Mutating a minibinder against a Liquorilactobacillus transcriptional regulator

Target sequence (possibly a single domain of the regulator): METSTFNYIAQIISEYPITDMYIGRLEKEKEITVVKHKELVYLRDNQRAVGRVLKKCITSVGKGVFDNITYDIIYELYLRETAILNLDGIANKTHLSVSQVKKRRQAFFKEVARERGIRI

Starting binder, 65 residues: MLRKMTKNEIRFFFIESRMYAVENDDEDLIDLVDDARDLYWNGEDILQPFYDKLPEEIKEKYPER

Here is the predicted structure of the unmutated complex.
Amino acid sequence: METSTFNYIAQIISEYPITDMYIGRLEKEKEITVVKHKELVYLRDNQRAVGRVLKKCITSVGKGVFDNITYDIIYELYLRETAILNLDGIANKTHLSVSQVKKRRQAFFKEVARERGIRI
Amino acid sequence: MLRKMTKNEIRFFFIESRMYAVENDDEDLIDLVDDARDLYWNGEDILQPFYDKLPEEIKEKYPER
Repeated sequence: METSTFNYIAQIISEYPITDMYIGRLEKEKEITVVKHKELVYLRDNQRAVGRVLKKCITSVGKGVFDNITYDIIYELYLRETAILNLDGIANKTHLSVSQVKKRRQAFFKEVARERGIRI
Repeated sequence: MLRKMTKNEIRFFFIESRMYAVENDDEDLIDLVDDARDLYWNGEDILQPFYDKLPEEIKEKYPER
């Protein structure tokens, strides 16, 4: 995955916990301009993509690396309000190597890109 | 000159700048933020030039010193 694409996906994931707040602020406007309408579509598409991949991690249907361990990796790196663990800390907590943590993260990122329709 | 930021801080710097532009219906600023984000993560040294183009309201959240 290209570095700019990786960091764009990281931004979408990092925004997930506060996306409802931004949607709410825009929807409360008396009139929704074309600019704000486009943003609402963008935010909802992002939220849906991340939410779907998170759900795959919870259900684990048919996907070996989309499990609770992968959810915990993503949560600690991108969803927690204040990041506490780096890759070494997460690897220790999950009983995985750093390489295994990175592979699970990459699989999550590729799936988010696919759900958003981003060619990687 | 901007203080050193973590990767997460830089992500939220771009996210907040973009949301400000959206709330003000400022399509030119939205495009500026989107372009700067892509350039930055591709390794271009554009963070300070991007910051210098931002409205003062955003700069107040990210003081240079």

The site is a mostly helical surface, and the binder's first helix covers much of it. Along that helix, Arg11, Phe12 and Ile15 lie against a stretch of the target running from Ala10 to Tyr22. Binder Met19 also meets target Tyr22, and binder Val22 rests against target Leu26, Lys36 and Glu39. Binder Arg18, Glu23 and Asp25 form salt bridges with target Glu39, Arg25 and Lys36, respectively. The binder's second helix touches target Val35 at one end and target Ser4, Asn7 and Tyr8 at the other.

The structures and every effect on binding described here are a prediction model's presumably reasonable guesses, and none has been measured. Each step mutates the running best, initially the starting binder, and is compared with it.

Step 1. Glu16 to Asp and Arg18 to Gln, both in the first helix, make the modelled interface deteriorate sharply. The variant cannot be placed on the target with confidence. Binder Glu16 only grazes target Tyr22, whereas binder Arg18 pairs with target Glu39, a salt bridge that neutral glutamine cannot make. Losing that pair is a plausible cause, but aspartate is also a poorer helix former than glutamate, and the two effects can't be separated.

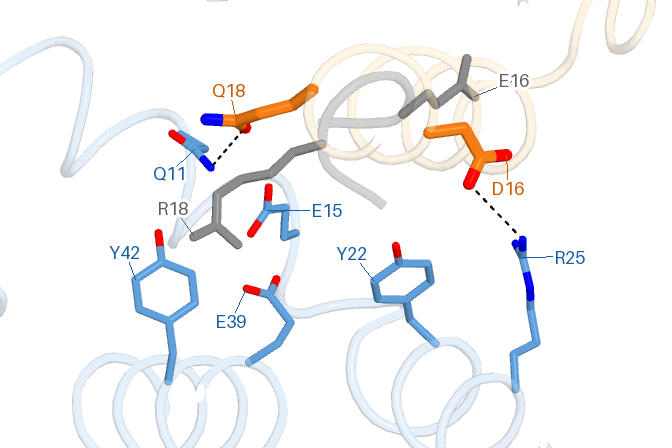
Glu16 to Asp and Arg18 to Gln near target Tyr22, Arg25 and Glu39, with old side chains in gray, new ones in orange and target residues in blue. These views use one predicted model apiece and draw its polar contacts as dashes; only those that persist from model to model count as bonds in the text.

Step 2. With Asn8 to His in the first helix and Asp25 to Glu in the loop after it, the design ranks lower. Binder Asn8 only brushes target Ser14 and Leu77, while histidine hydrogen bonds to the backbone of target Glu81. Binder Glu25 keeps the hydrogen bond to target Thr33 and the salt bridge to target Lys36, and binder Glu16 picks up target Tyr22 and Arg25. However, binder Phe12 leaves target Ser14, binder Ile15 leaves target Gln11, and binder Glu23 loses its backbone hydrogen bond with target Lys36. Either mutation may shift the helix enough to cancel the gains.

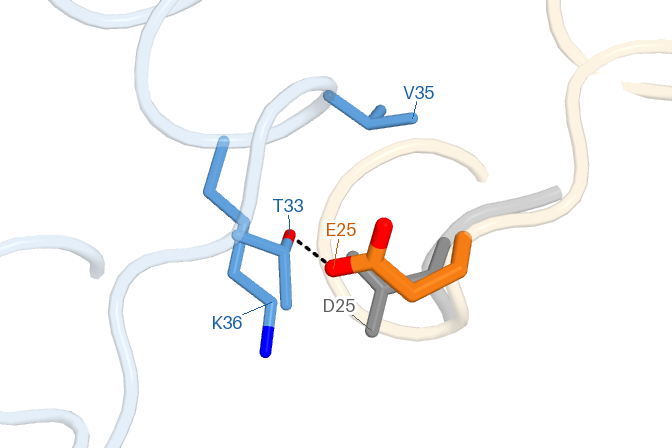
Asp25 to Glu beside target Thr33, Val35 and Lys36.

Step 3. Phe14 to Gly, in the first helix, is predicted to be deleterious. The ring only skims target Gln11, and glycine makes no lasting contact. Its neighbours rearrange: binder Arg11 moves from target Ala10 to Ser14, binder Phe12 and Ile15 lose target Ser14 and Gln11 respectively, and binder Glu16 gains target Tyr22. The ring may help support the binder's own fold, which flexible glycine would do poorly.

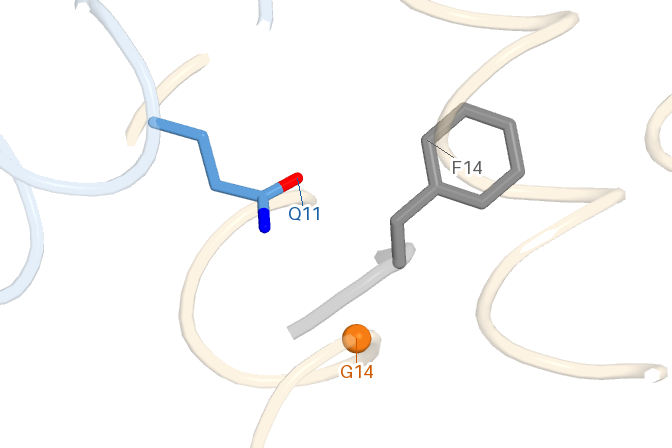
Phe14 to Gly next to target Gln11.

Step 4. Arg37 to Asn, in the second helix, ranks far lower. Arginine lies against target Tyr8, and a long, positively charged side chain is a good partner for an aromatic ring. Asparagine is probably too short to do the same, though no reliable pose emerges to confirm this.

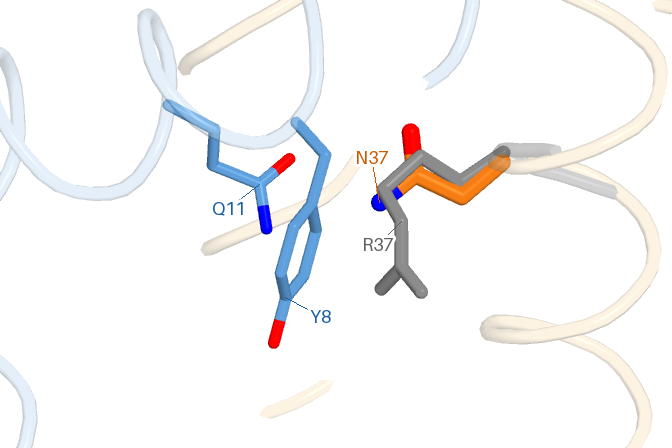
Arg37 to Asn near target Tyr8 and Gln11, with the variant overlaid on the earlier design's pose.

Step 5. Arg37 to Phe is predicted to be strongly deleterious. The binder settles in a different pose, where the new ring meets target Ala10, Gln11 and Ser14 instead of Tyr8. Since a small polar residue and a large aromatic one both fare badly, bulk alone seems insufficient, and arginine's charge or flexible reach may matter.

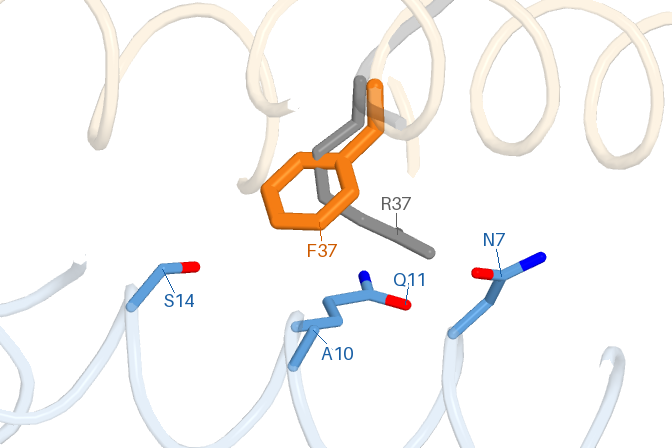
Arg37 to Phe near target Ala10, Gln11 and Ser14, with the old binder overlaid on the new pose.

Step 6. When the first helix takes Val22 to His, the modelled interface deteriorates badly. Valine nestles among target Leu26, Lys36 and Glu39, where the carbon stems of the charged residues can serve as nonpolar walls. A larger, polar ring probably fits that space poorly, and the prediction finds no convincing way to dock it.

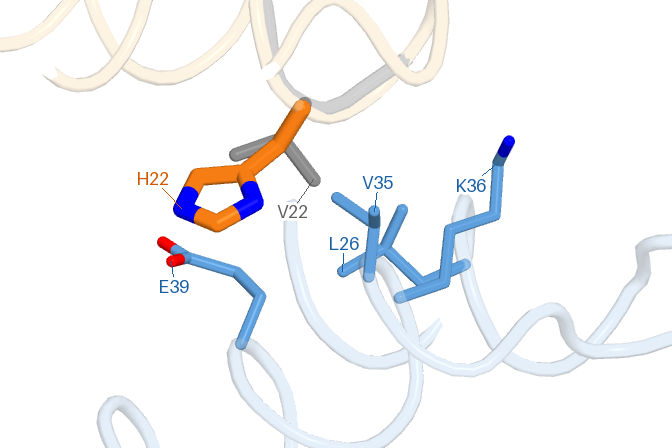
Val22 to His among target Leu26, Lys36 and Glu39, with the variant superimposed on the earlier pose.

Step 7. Val22 to Met, combined with Trp41 to Tyr in the second helix, ranks much lower. Again the binder's placement is uncertain. Methionine is nonpolar like valine but reaches farther toward target Leu26, Lys36 and Glu39, while tyrosine offers target Asn7 a smaller ring than tryptophan does. This pair alone can't tell us which mutation is responsible.

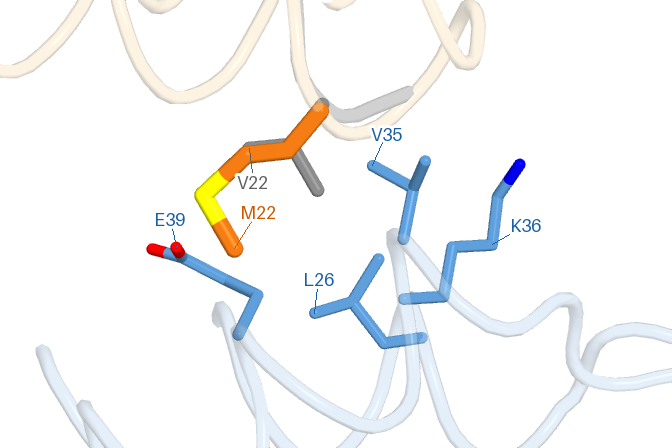
Val22 to Met among target Leu26, Lys36 and Glu39, shown on the earlier design's pose.

Step 8. With Lys7 to Glu and Ile15 to Gly, both in the first helix, the modelled interface improves. Binder position 7 has no persistent target contact with either residue. Binder Ile15 lies against target Gln11, Glu15 and Tyr22, which glycine only grazes. Meanwhile, binder Arg11 gains packing and a backbone hydrogen bond with target Gln11, and binder Glu16 gains a hydrogen bond to target Tyr22. Removing a branched side chain may let the helix seat more comfortably on this rather polar patch, but the charge reversal could also contribute. Both mutations go into the new running best.

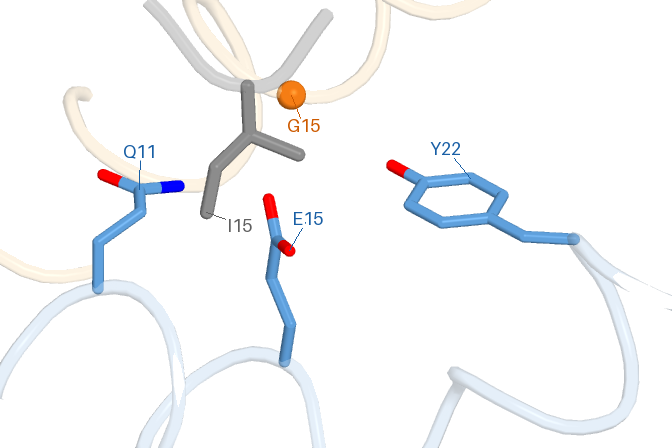
Ile15 to Gly facing target Gln11, Glu15 and Tyr22.

Step 9. Lys53 to Ser, in the third helix, is predicted to be neutral. Neither side chain keeps any contact with the target, which fits the result. Elsewhere, binder Asp25 gains a contact with target Val35, to no evident benefit. The running best retains Lys53.

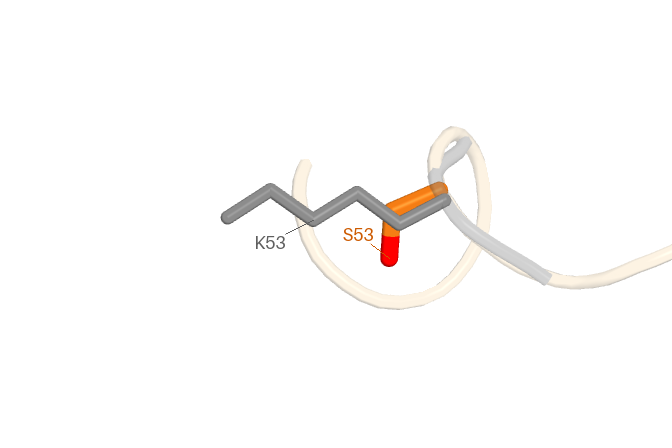
Lys53 to Ser, with no target residue close enough to be drawn.

Step 10. Trp41 to Tyr, now on its own, ranks far lower. Both rings sit against target Asn7, so the contacts don't explain the drop. Tryptophan's broader surface may cover the asparagine better or brace the binder itself. This also suggests that the tyrosine could have been enough to cause the result in step 7.

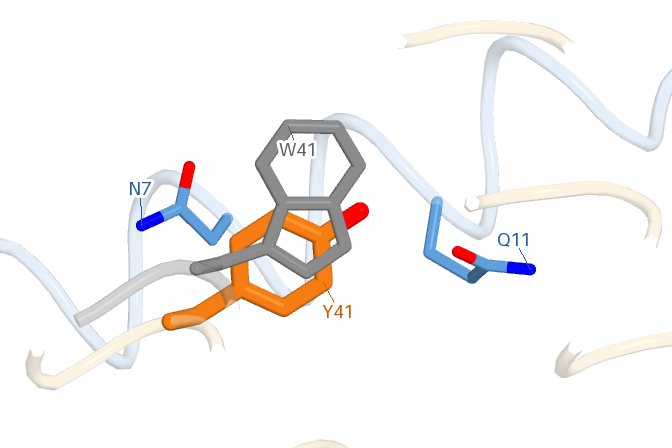
Trp41 to Tyr beside target Asn7 and Gln11.

Step 11. The modelled interface deteriorates greatly with Asp25 to Tyr. The loop's aspartate hydrogen bonds to target Thr33 and forms a salt bridge with target Lys36. Tyrosine still touches the threonine but makes neither polar interaction. Binder Val22 and Glu23 lose their hold on target Lys36 as well, which suggests that a small acid here helps secure the whole end of the helix.

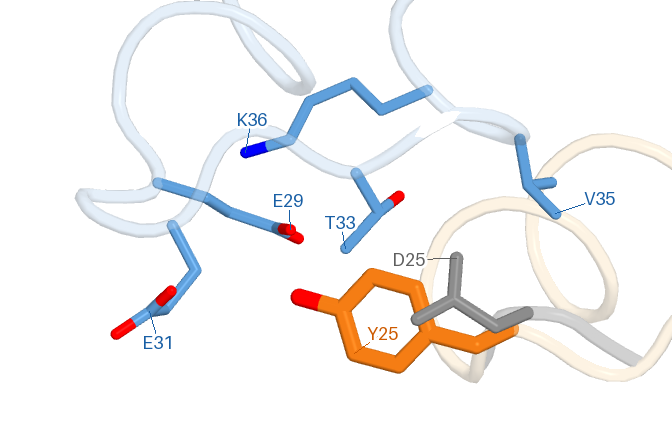
Asp25 to Tyr near target Thr33, Val35 and Lys36.

Step 12. Val22 to Leu is predicted to be highly deleterious. Of valine's three target partners, leucine keeps Glu39 and loses Leu26 and Lys36. Binder Glu23 also loses its backbone hydrogen bond with target Lys36, and binder Asp25 comes away from target Thr33. One extra carbon and a different branch point seem enough to pry this corner open. Histidine and methionine are larger than valine too, so a tight space would fit all three results.

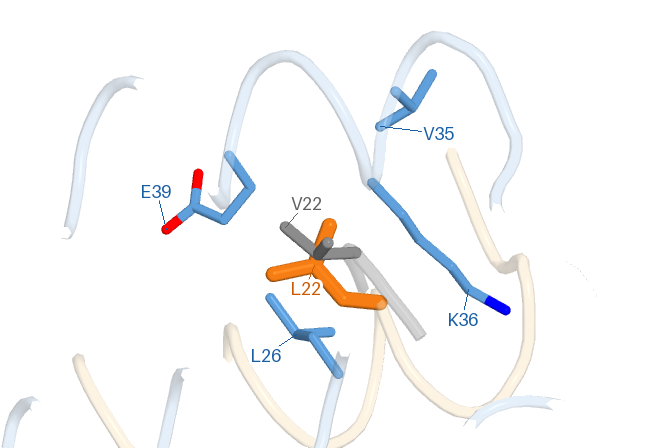
Val22 to Leu among target Leu26, Lys36 and Glu39.

Step 13. Met19 to Phe, in the first helix, ranks higher. In the running best, methionine lies against target Tyr22, Arg25 and Leu26, and phenylalanine keeps all three partners. A flat, rigid ring plausibly fits better against a tyrosine, an arginine and a leucine than a flexible chain does. Binder Glu16 loses its contacts with target Tyr22 and Arg25, including a hydrogen bond and a salt bridge, so those appear dispensable. Phe19 joins the running best.

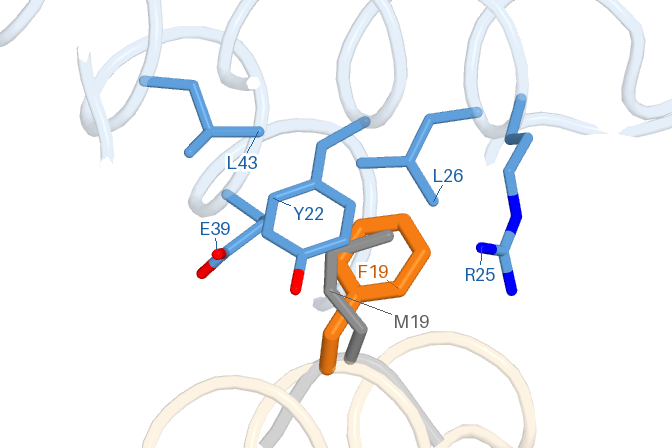
Met19 to Phe against target Tyr22, Arg25 and Leu26.

Step 14. Ile10 to Val in the first helix and Lys61 to Glu in the fourth together rank far lower. Neither original residue has a sustained target contact, yet the variant has no dependable pose. The interface offers no explanation, and a disturbance of the binder's own packing or charge balance is only a guess.

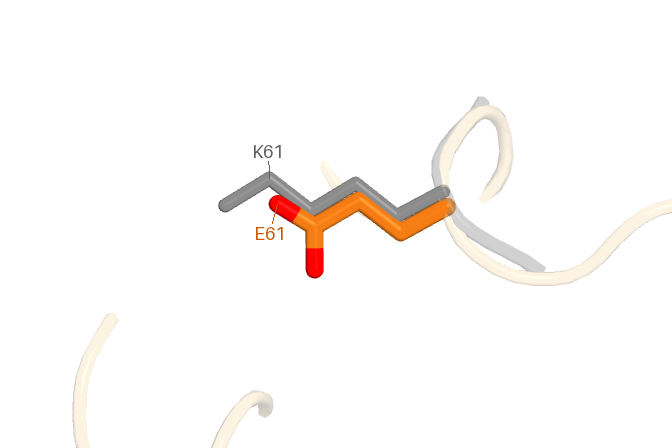
Lys61 to Glu, overlaid on the earlier design's pose, with no target residue near enough to show.

Step 15. Gly15 to Arg and Arg18 to Lys cause the modelled interface to deteriorate severely. The new binder Arg15 lies against target Tyr22 and forms salt bridges with target Glu15 and Glu39, and binder Glu16 regains its hydrogen bond to target Tyr22. Binder Lys18, though, hardly reaches target Glu39, the former partner of Arg18. Crowding at position 15, loss of the original pair, or both could be responsible. Either way, extra salt bridges don't guarantee stronger predicted binding.

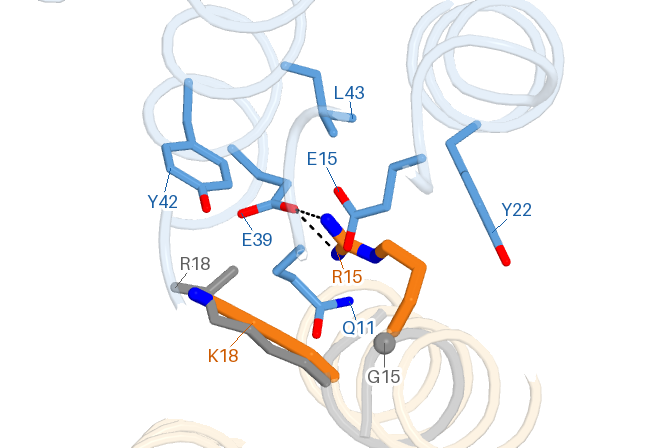
Gly15 to Arg and Arg18 to Lys near target Glu15, Tyr22 and Glu39.

Step 16. Arg11 to Glu together with Phe19 to Asn is predicted to be very deleterious. No trustworthy pose remains. Binder Arg11 spans target Ala10, Gln11 and Tyr78, and glutamate is shorter and oppositely charged. Asparagine puts a small polar group where a ring covers target Tyr22, Arg25 and Leu26. Both look costly, but their shares are unknown.

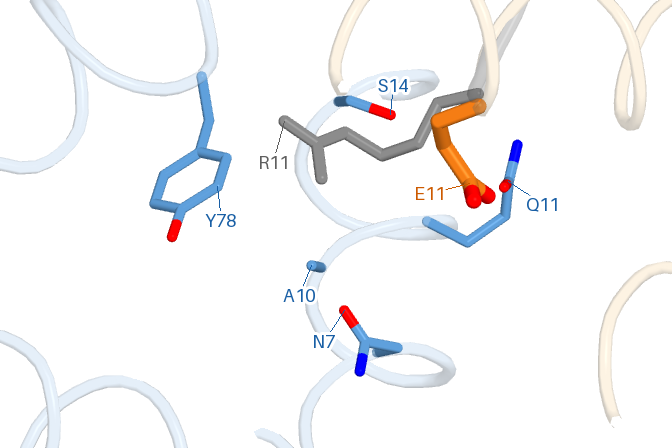
Arg11 to Glu near target Ala10, Gln11 and Tyr78, with the variant placed on the earlier pose.

The best design overall comes from step 13 and carries Lys7 to Glu, Ile15 to Gly and Met19 to Phe. It ranks far higher than the starting binder, and its interface is predicted with confidence.

Final binder: MLRKMTENEIRFFFGESRFYAVENDDEDLIDLVDDARDLYWNGEDILQPFYDKLPEEIKEKYPER

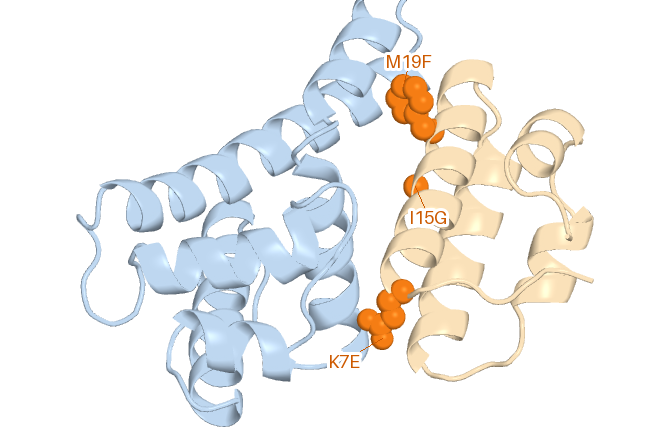
The whole final complex, with the target in pale blue, the binder in pale orange and the side chains that differ from the start as orange spheres.

For this target, the predictions favor an aromatic ring at binder position 19, over target Tyr22, Arg25 and Leu26, and a compact valine at binder position 22, beside target Lys36 and Glu39. Around these they favor complementary charges: binder Asp25 at target Thr33 and Lys36, and binder Glu23 at target Arg25, even though target Glu29 is close by. Binder Arg18 at target Glu39 and binder Arg11 across target Ala10, Gln11 and Tyr78 also look worth keeping. Glycine appears to suit binder position 15. Positions 11, 15 and 18, however, were only ever changed alongside another mutation.

In the second helix, the predictions favor binder Trp41 against target Asn7. They also favor binder Arg37, although its contact with target Tyr8 is not among those of the final interface. They argue against enlarging binder Val22, trading the loop's acid for a ring, or stripping binder Phe14 down to glycine. Adding polar contacts at the expense of the existing fit tends to rank lower, and residues off the interface should not be assumed safe to change.